Side-chain swaps in a minibinder against a methyl-accepting chemotaxis protein

The surface covered by this binder, on a methyl-accepting chemotaxis protein from Alphaproteobacteria, was a patch of aromatic and aliphatic side chains drawn from helices, strands and loops, with charged residues around it. All structures and binding outcomes here were computed, and nothing was measured.

Target sequence: MIETLFASMEIPEACLLDKPVYKKMFLDNAELDQTDKKALSEDVDRIRWRYTLKPETINIRPFQDDTHDYPEVAILSIELSTSKRARRIAAFMHRAIPYPLILVFEHEGKLSIVVAEKRINQADKSKMVILDRWQTEWFDPRRANASISAFLDAIALHRLPGTNFYALYEAFQAQIIQLVSSERTGAFAPVQIEASKAHAEALKEIDRLEREIAELKSTLKGERQMGRKITLNSQIRARKDAILALEARLQLND

Starting binder, 94 residues: MSEEERELVRVLFKAAVLLLQKRPFSPELKEQLREFFRKEEDPSGRIVLLKLVANTGDDMSKKKRISIAKSAADQIAKYDPETAEELRKKIEEQ

Predicted starting complex, target first:
């Protein structure tokens, strides 16, 4: 099942690591709150370090500047007994591993892929700041519809830019963003990197507006004054209209 | 223990001690750490080497320095338990 994903990526055999990662590593190396520890203990069945993409094994150069350090890319798999806290688990695993990382969750015959752009923390350069984290919905790579099939074709590593590991990771992230976008638009459409960045910005703005709508609805529940209710409903409608406009932008391929 | 393993132990010990002392790594030490990181196949060893390589002399909390040094001691213990114990004693002195 997960092997179908890795086969579609066409990862060179020389990149294979396939070693167990014990939960103690995260307990020792991440700042986990009590909910994190519970999720790690109860929801995670098995963690494996599947691949490391190194300059020597895939002939791609490391990348480093003042704000980015992409010496290699790691691919980990995580088997879950429940998907309930998968987004929380993704967050703390990306914090615990301070370099470029692709997470692949497995649950009940489906996968969810997580990527995160990281920058060097200027206050503590042993840490990374996570800029954006992108996570796909759950899919079965063996029962691919047209969108999943197109996505799997697009992530073959030889089709992605090989200039350096930052370019490679950014292009892989672009395909994840397009798959996430397809959940709203109904179809995966490969786009140029600049259009993918525009889609990412639209998706983030939609998420922000959805949070604002939820806050306004909560305020509306407690409001007794009719004039205030009218104002709150107008504010909600304006934000829904803005979301519709942003979703129309996700249809653009340029 | 092979000569490469002895060198790894020396490099990890030196880096951990400098980290506890809040002292910068030389360019040569940084390159040694990167070289061992590229070769390391054990996930916990990879993580401790990565954290040491990322050290650029920036301010790091005492708790974080101790945590990384403990991880280095655990890695050293795989090859040289006596040297690992020496490092653990230095950590306890913090």
């Amino acid at each position: 099942m997960i092997e179908t994903l890795f086969a579609s990526m066409e990862i060179p055999e020389a990149c294979l690591l396939d070693k167990p990662v014990y939960k103690k590593m995260f307990l020792d190396n991440a700042e986990l709150d009590q909910t994190d520890k519970k999720a790690l203990s109860e929801d995670v069945d098995r963690i494996r370090w599947r691949y490391t993409l190194k300059p020597e094994t895939i002939n791609i150069r490391p990348f480093q500047d003042d704000t980015h350090d992409y010496p290699e890319v790691a691919i980990l798999s995580i088997e879950l007994s429940t998907s309930k806290r998968a987004r929380r688990i993704a967050a703390f695993m990306h914090r615990a591993i301070p370099y470029p990382l692709i997470l692949v969750f497995e649950h009940e015959g489906k996968l969810s892929i997580v990527v995160a752009e990281k920058r060097i923390n200027q206050a503590d350069k042993s840490k990374m700041v996570i800029l954006d984290r992108w996570q796909t919905e759950w899919f079965d790579p063996r029962r691919a519809n047209a969108s999943i099939s197109a996505f799997l074709d697009a992530i073959a590593l030889h089709r992605l830019p090989g200039t350096n590991f930052y370019a490679l990771y950014e292009a892989f992230q672009a395909q994840i963003i397009q798959l996430v976008s397809s959940e709203r638009t109904g179809a995966f459409a490969p786009v140029q990197i600049e259009a993918s960045k525009a889609h990412a910005e639209a998706l983030k703005e939609i998420d922000r507006l959805e949070r604002e709508i939820a806050e306004l609805k909560s305020t509306l529940k407690g409001e007794r004054q009719m004039g205030r209710k009218i104002t709150l409903n107008s504010q909600i409608r304006a934000r829904k209209d803005a979301i519709l406009a942003l979703e129309a932008r996700l249809q653009l391929n340029d | 223990m092979s000569e490469e393993e002895r060198e790894l132990v020396r490099v990890l010990f030196k880096a951990a001690v400098l980290l506890l002392q809040k002292r910068p790594f030389s360019p040569e030490l940084k390159e040694q750490l990167r070289e061992f990181f590229r070769k390391e196949e054990d996930p916990s060893g990879r993580i401790v080497l990565l954290k040491l390589v990322a050290n650029t002399g920036d301010d790091m909390s005492k708790k974080k320095r101790i945590s990384i040094a403990k991880s280095a001691a655990d890695q050293i213990a795989k090859y040289d338990p006596e040297t690992a114990e020496e490092l653990r004693k230095k950590i306890e002195e913090q």

The binder's third helix made most of the initial contacts, through Pro43, Arg46, Ile47, Leu50 and Lys51, with help from helix 2 and the connecting loop. Each variant was built on the current lead, initially this starting design, and compared with it.

The first variant combined Phe37Leu and Thr56Asn. Phe37, in helix 2, lay against the target's Glu72 and Tyr99, while the loop residue Thr56 had no steady partner. Carrying both swaps, the binder was predicted to bind worse than the current lead. It could not be placed reliably on the target, and neither swap could be blamed individually.

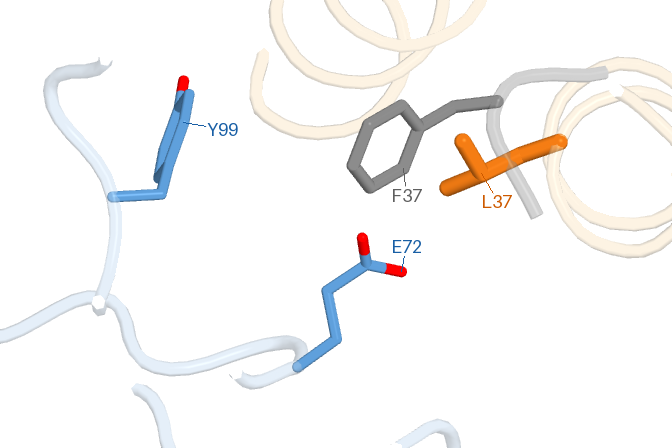
Phe37Leu beside the target's Glu72 and Tyr99, with the old side chain gray, the new one orange and target residues blue. In every panel, a dashed line is a polar contact in that particular model; the text follows the consensus of the predictions, so the two can differ.

Pro43Leu replaced a helix 3 proline that touched the target's Lys19, Val21 and Trp49. Against the current lead, this variant roughly tied on predicted affinity and was not kept. Leucine retained Val21 and Trp49 and exchanged Lys19 for Met25 and Ile97, while the binder's Ile47 shifted from Trp49 to Pro98, suggesting an even trade of packing.

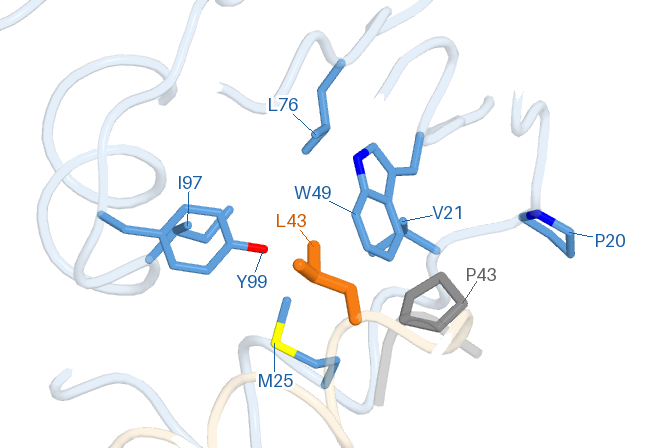
Pro43Leu among target residues including Val21, Met25, Trp49 and Ile97.

Phe37Arg and Pro43Lys put positive charges where the phenylalanine had met the target's Glu72 and Tyr99, and the proline Lys19, Val21 and Trp49. The pair was predicted to reduce affinity. No dependable binding mode emerged. Burying charge against nonpolar surface may have been costly, though the swaps were not tested separately.

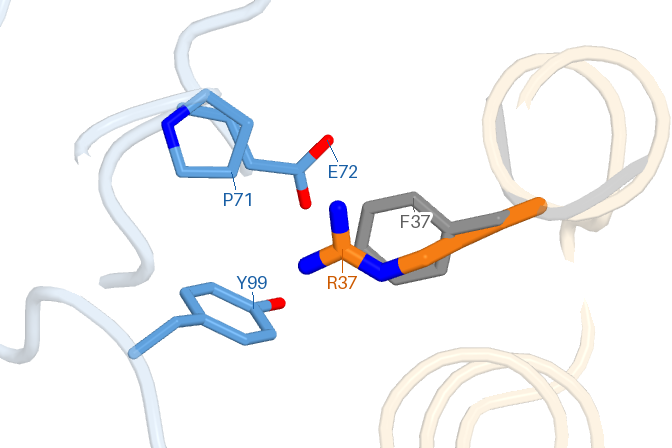
Phe37Arg, laid onto the earlier design's pose, near the target's Pro71, Glu72 and Tyr99.

Glu41Arg reversed the charge of a loop residue resting on the target's Leu17. With this swap, the binder was expected to bind much like the current lead, which stayed. Arginine kept the Leu17 contact and hydrogen-bonded to the backbone of neighbouring Leu16, so this position seemed to accept a long side chain of either charge.

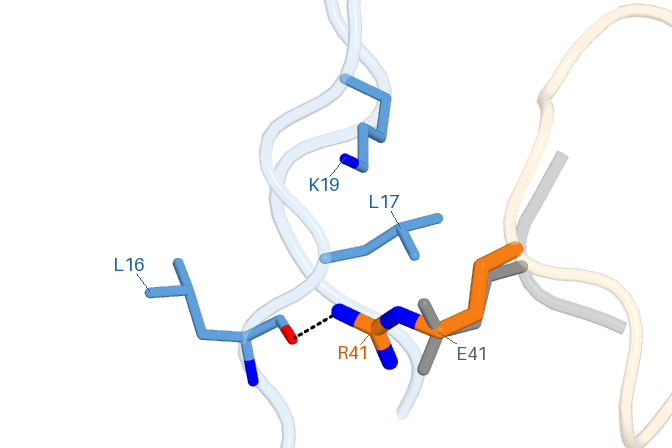
Glu41Arg with the target's Leu16, Leu17 and Lys19.

Asp58Glu and Asp59Tyr altered the loop after helix 3, where Asp58 had no lasting contact and Asp59 only grazed the target's Asp124. The variant came out about level in computed affinity and was set aside. Tyr59 leaned on the target's Ala123 while Glu58 remained free, apparently too little new interface to matter.

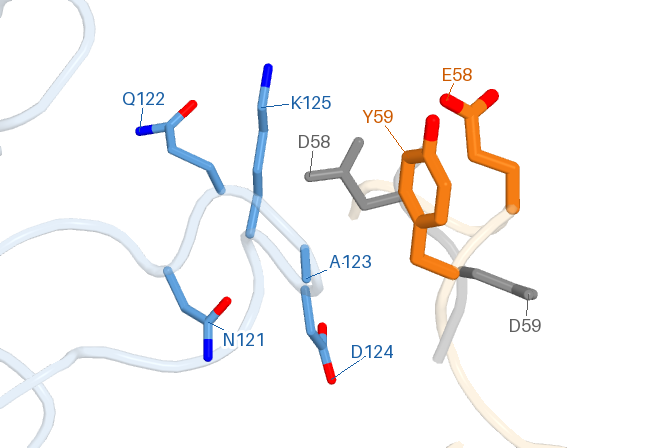
Asp58Glu and Asp59Tyr beside the target's Asn121 to Lys125.

Ala54Arg lengthened a helix 3 residue that had scarcely reached the target's Ser126. The swap was predicted to enhance affinity, and the variant became the current lead. Arginine formed a salt bridge with the target's Asp69, packed against Asp69 and Pro98, and hydrogen-bonded to the Pro98 backbone. Reaching these polar partners probably outweighed the packing lost elsewhere, including that of the binder's Phe37 against Tyr99.

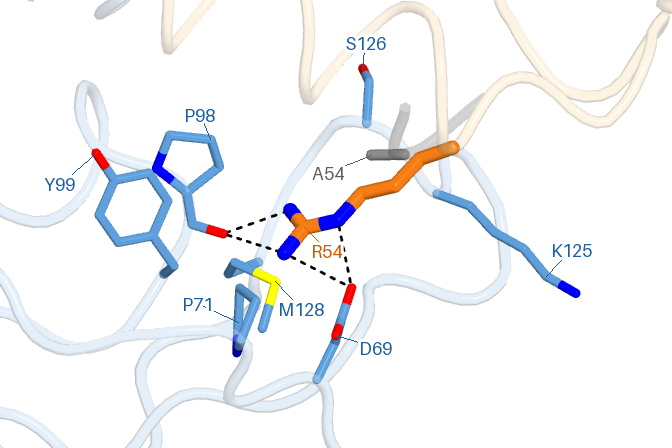
Ala54Arg among target residues including Asp69, Pro98 and Ser126.

Next came Arg38Trp with Glu41Ala. In helix 2, Arg38 hydrogen-bonded through its backbone to the target's Lys54, while Glu41 lay against Leu17. Carrying the pair, the binder was modelled as binding worse than the current lead. Trp38 preserved the backbone bond, but Ala41 only brushed Leu17 and Lys19. The lost packing, the lost arginine charge or both could have been responsible.

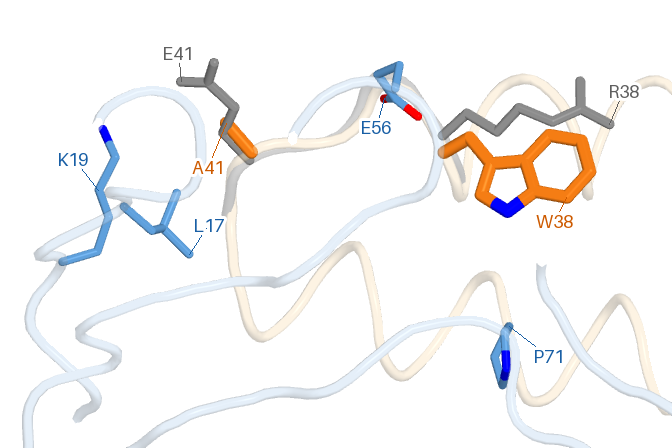
Arg38Trp and Glu41Ala with the target's Leu17, Lys19, Glu56 and Pro71.

Asp59Tyr was then tried alone, replacing an aspartate in marginal contact with the target's Ala123, Asp124 and Lys125. Against the current lead, it was a near tie on predicted affinity and was not retained. The ring merely skimmed Ala123, again suggesting that bulk here offered little.

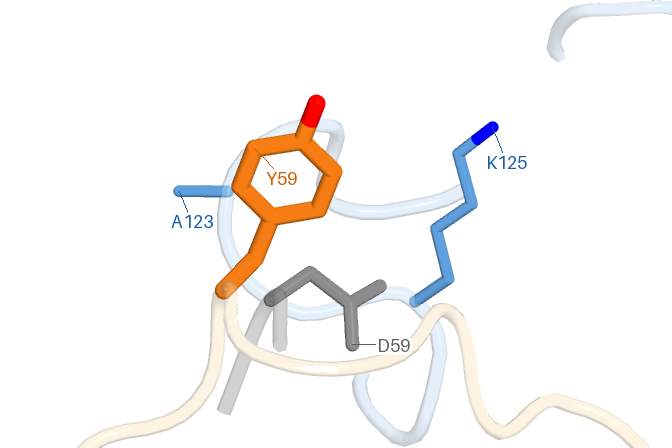
Asp59Tyr near the target's Ala123 and Lys125.

Arg38Glu reversed the charge of the residue whose backbone bonded to the target's Lys54. This was predicted to lower affinity relative to the current lead. Glu38 lost that bond and made only glancing contact with Lys54 and Glu56. Repulsion from the target's Glu56 was a plausible cause, and a preference for positive charge would also fit the earlier tryptophan variant.

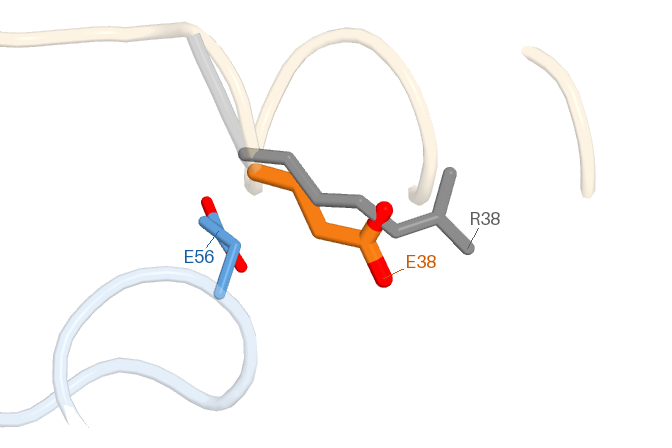
Arg38Glu beside the target's Glu56.

Arg46Phe was paired with Met60Ser. Arg46, in helix 3, formed a salt bridge with the target's Glu72 despite the like charge of Lys54 nearby, and the loop residue Met60 lightly touched Ala123, Asp124 and Ser126. With both swaps, the binder was predicted to bind far worse than the current lead. Its placement became uncertain. The missing salt bridge was the likelier cause, although this pair could not establish that.

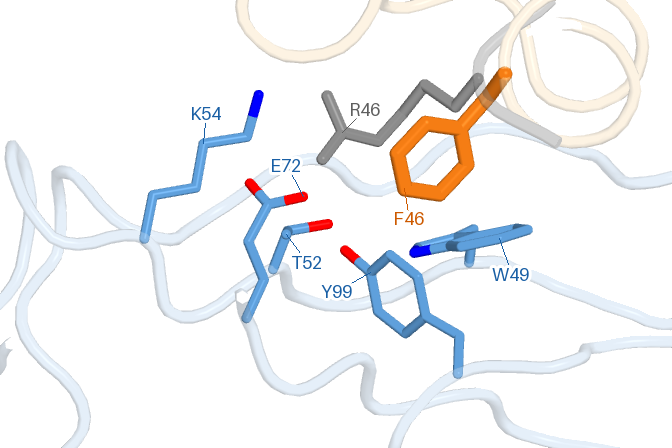
Arg46Phe among target residues including Trp49, Lys54 and Glu72.

Pro43Val revisited the proline, which now contacted the target's Val21 and Trp49. The variant roughly matched the current lead in computed affinity, so proline stayed. Valine held both contacts and added Met25. As with leucine, a modest nonpolar side chain seemed sufficient.

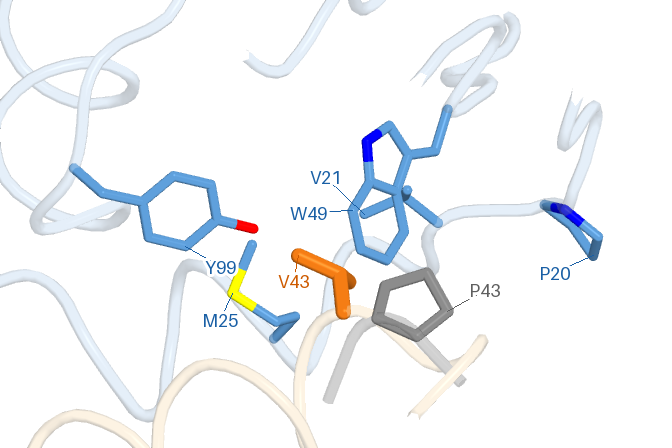
Pro43Val with target residues including Val21, Met25 and Trp49.

Arg46Tyr changed only the arginine paired with the target's Glu72. It was predicted to reduce affinity sharply. No reliable complex was obtained, but both aromatic replacements had now fared similarly, which suggested that a neutral ring could not stand in for the charge pair.

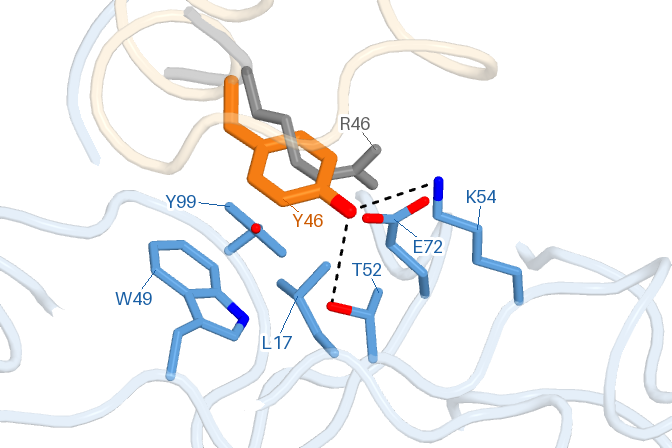
Arg46Tyr among target residues including Trp49, Lys54, Glu72 and Tyr99.

Leu50Glu placed an acid in helix 3 where leucine had nestled against the target's Pro98 and Tyr99. Carrying it, the binder was expected to bind worse than the current lead. The complex was left poorly defined, probably because a carboxylate gives up water at a high cost when pressed against those rings.

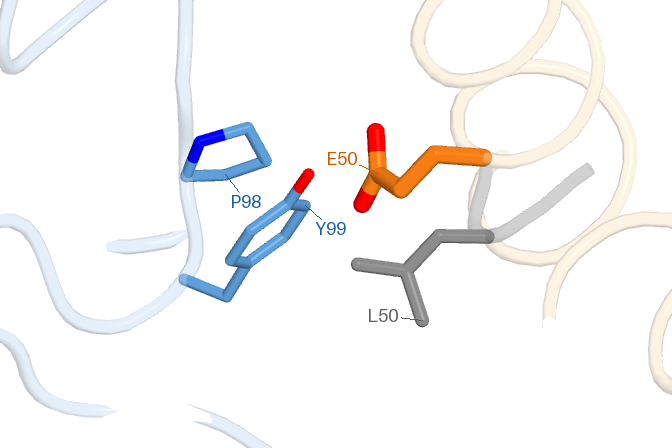
Leu50Glu beside the target's Pro98 and Tyr99.

Lys64Ser shortened a helix 4 residue that made only fleeting contact with the target's Glu31, Asp124, Ser126 and Lys127. The variant won on predicted affinity by a large margin and became the current lead. Serine hydrogen-bonded to Asp124 and Ser126, the binder's Asp59 gained a backbone-to-backbone bond with Lys125, and its Glu41 formed a salt bridge with Lys19. The smaller side chain probably let the target loop around Lys125 settle closer.

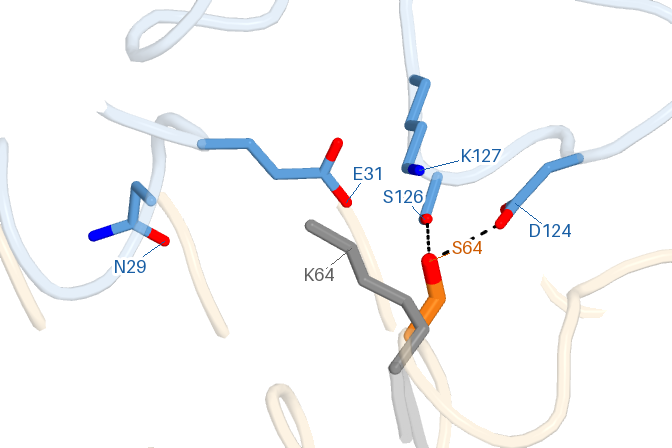
Lys64Ser with target residues including Glu31, Asp124, Ser126 and Lys127.

Ile47Phe and Lys51Thr both altered helix 3. Ile47 sat against the target's Met25, Ile97 and Pro98, while Lys51 hydrogen-bonded to Asn29 and touched Pro98 and Ser126. Together the swaps were predicted to cut affinity heavily. Phe47 met Asn29 and Ile97, Thr51 hardly reached Ser126, and the binder's backbone bonds to Asp124 and Lys125 disappeared. Either the bulkier ring or the loss of lysine's reach may have disturbed the fit.

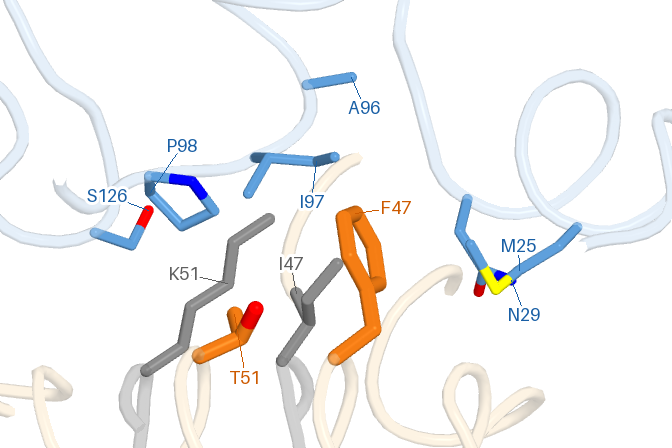
Ile47Phe and Lys51Thr among target residues including Met25, Asn29, Ile97 and Ser126.

Phe37Leu returned, now with Asp59Ser. Phe37 by then touched only the target's Glu72, and Asp59 engaged Lys125 through packing, a salt bridge and a backbone bond. With these swaps, the binder was predicted to bind better than the current lead, and both were kept. Leu37 had no steady contact, Ser59 retained the packing and backbone bond, and the binder's Arg38 gained a salt bridge with Glu56. The contacts did not clearly explain the gain, and neither swap could be credited alone.

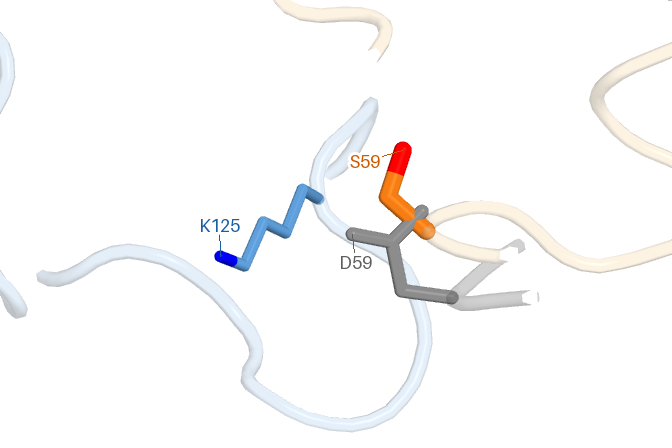
Asp59Ser beside the target's Lys125.

That variant was the best overall, carrying Phe37Leu, Ala54Arg, Asp59Ser and Lys64Ser. It had a confidently modelled interface and was predicted to bind far better than the start.

Final binder: MSEEERELVRVLFKAAVLLLQKRPFSPELKEQLREFLRKEEDPSGRIVLLKLVRNTGDSMSKKSRISIAKSAADQIAKYDPETAEELRKKIEEQ

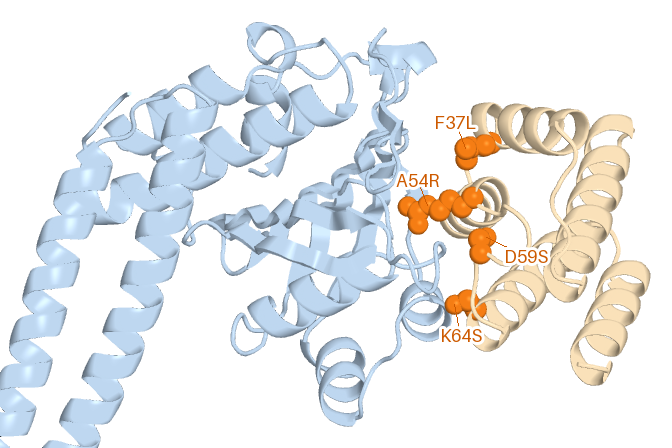
The final complex, with the target pale blue, the binder pale orange and side chains that differ from the start as orange spheres.

The predictions favored a binder whose helix 3 laid nonpolar side chains at positions 43, 47 and 50 over the target's Val21, Trp49, Ile97 and Tyr99, with proline, valine or leucine all serving at 43. Around that core they favored arginines at 38, 46 and 54, facing the target's Glu56, Glu72 and Asp69 respectively, and a lysine at 51 reaching Asn29. The target loop from Asp124 to Ser126 was best met by a small hydrogen-bonding residue at binder position 64 and by backbone bonds from positions 59 and 61.

Binder position 41 accepted either charge, tyrosine at 59 brought no clear benefit, and the final design needed no aromatic ring at 37. The predictions argued against an aromatic at 46 and acids at 38 or 50. On the less direct evidence of paired swaps, they also disfavored positive charges at both 37 and 43, tryptophan at 38 with alanine at 41, and a bulkier 47 alongside a shortened 51.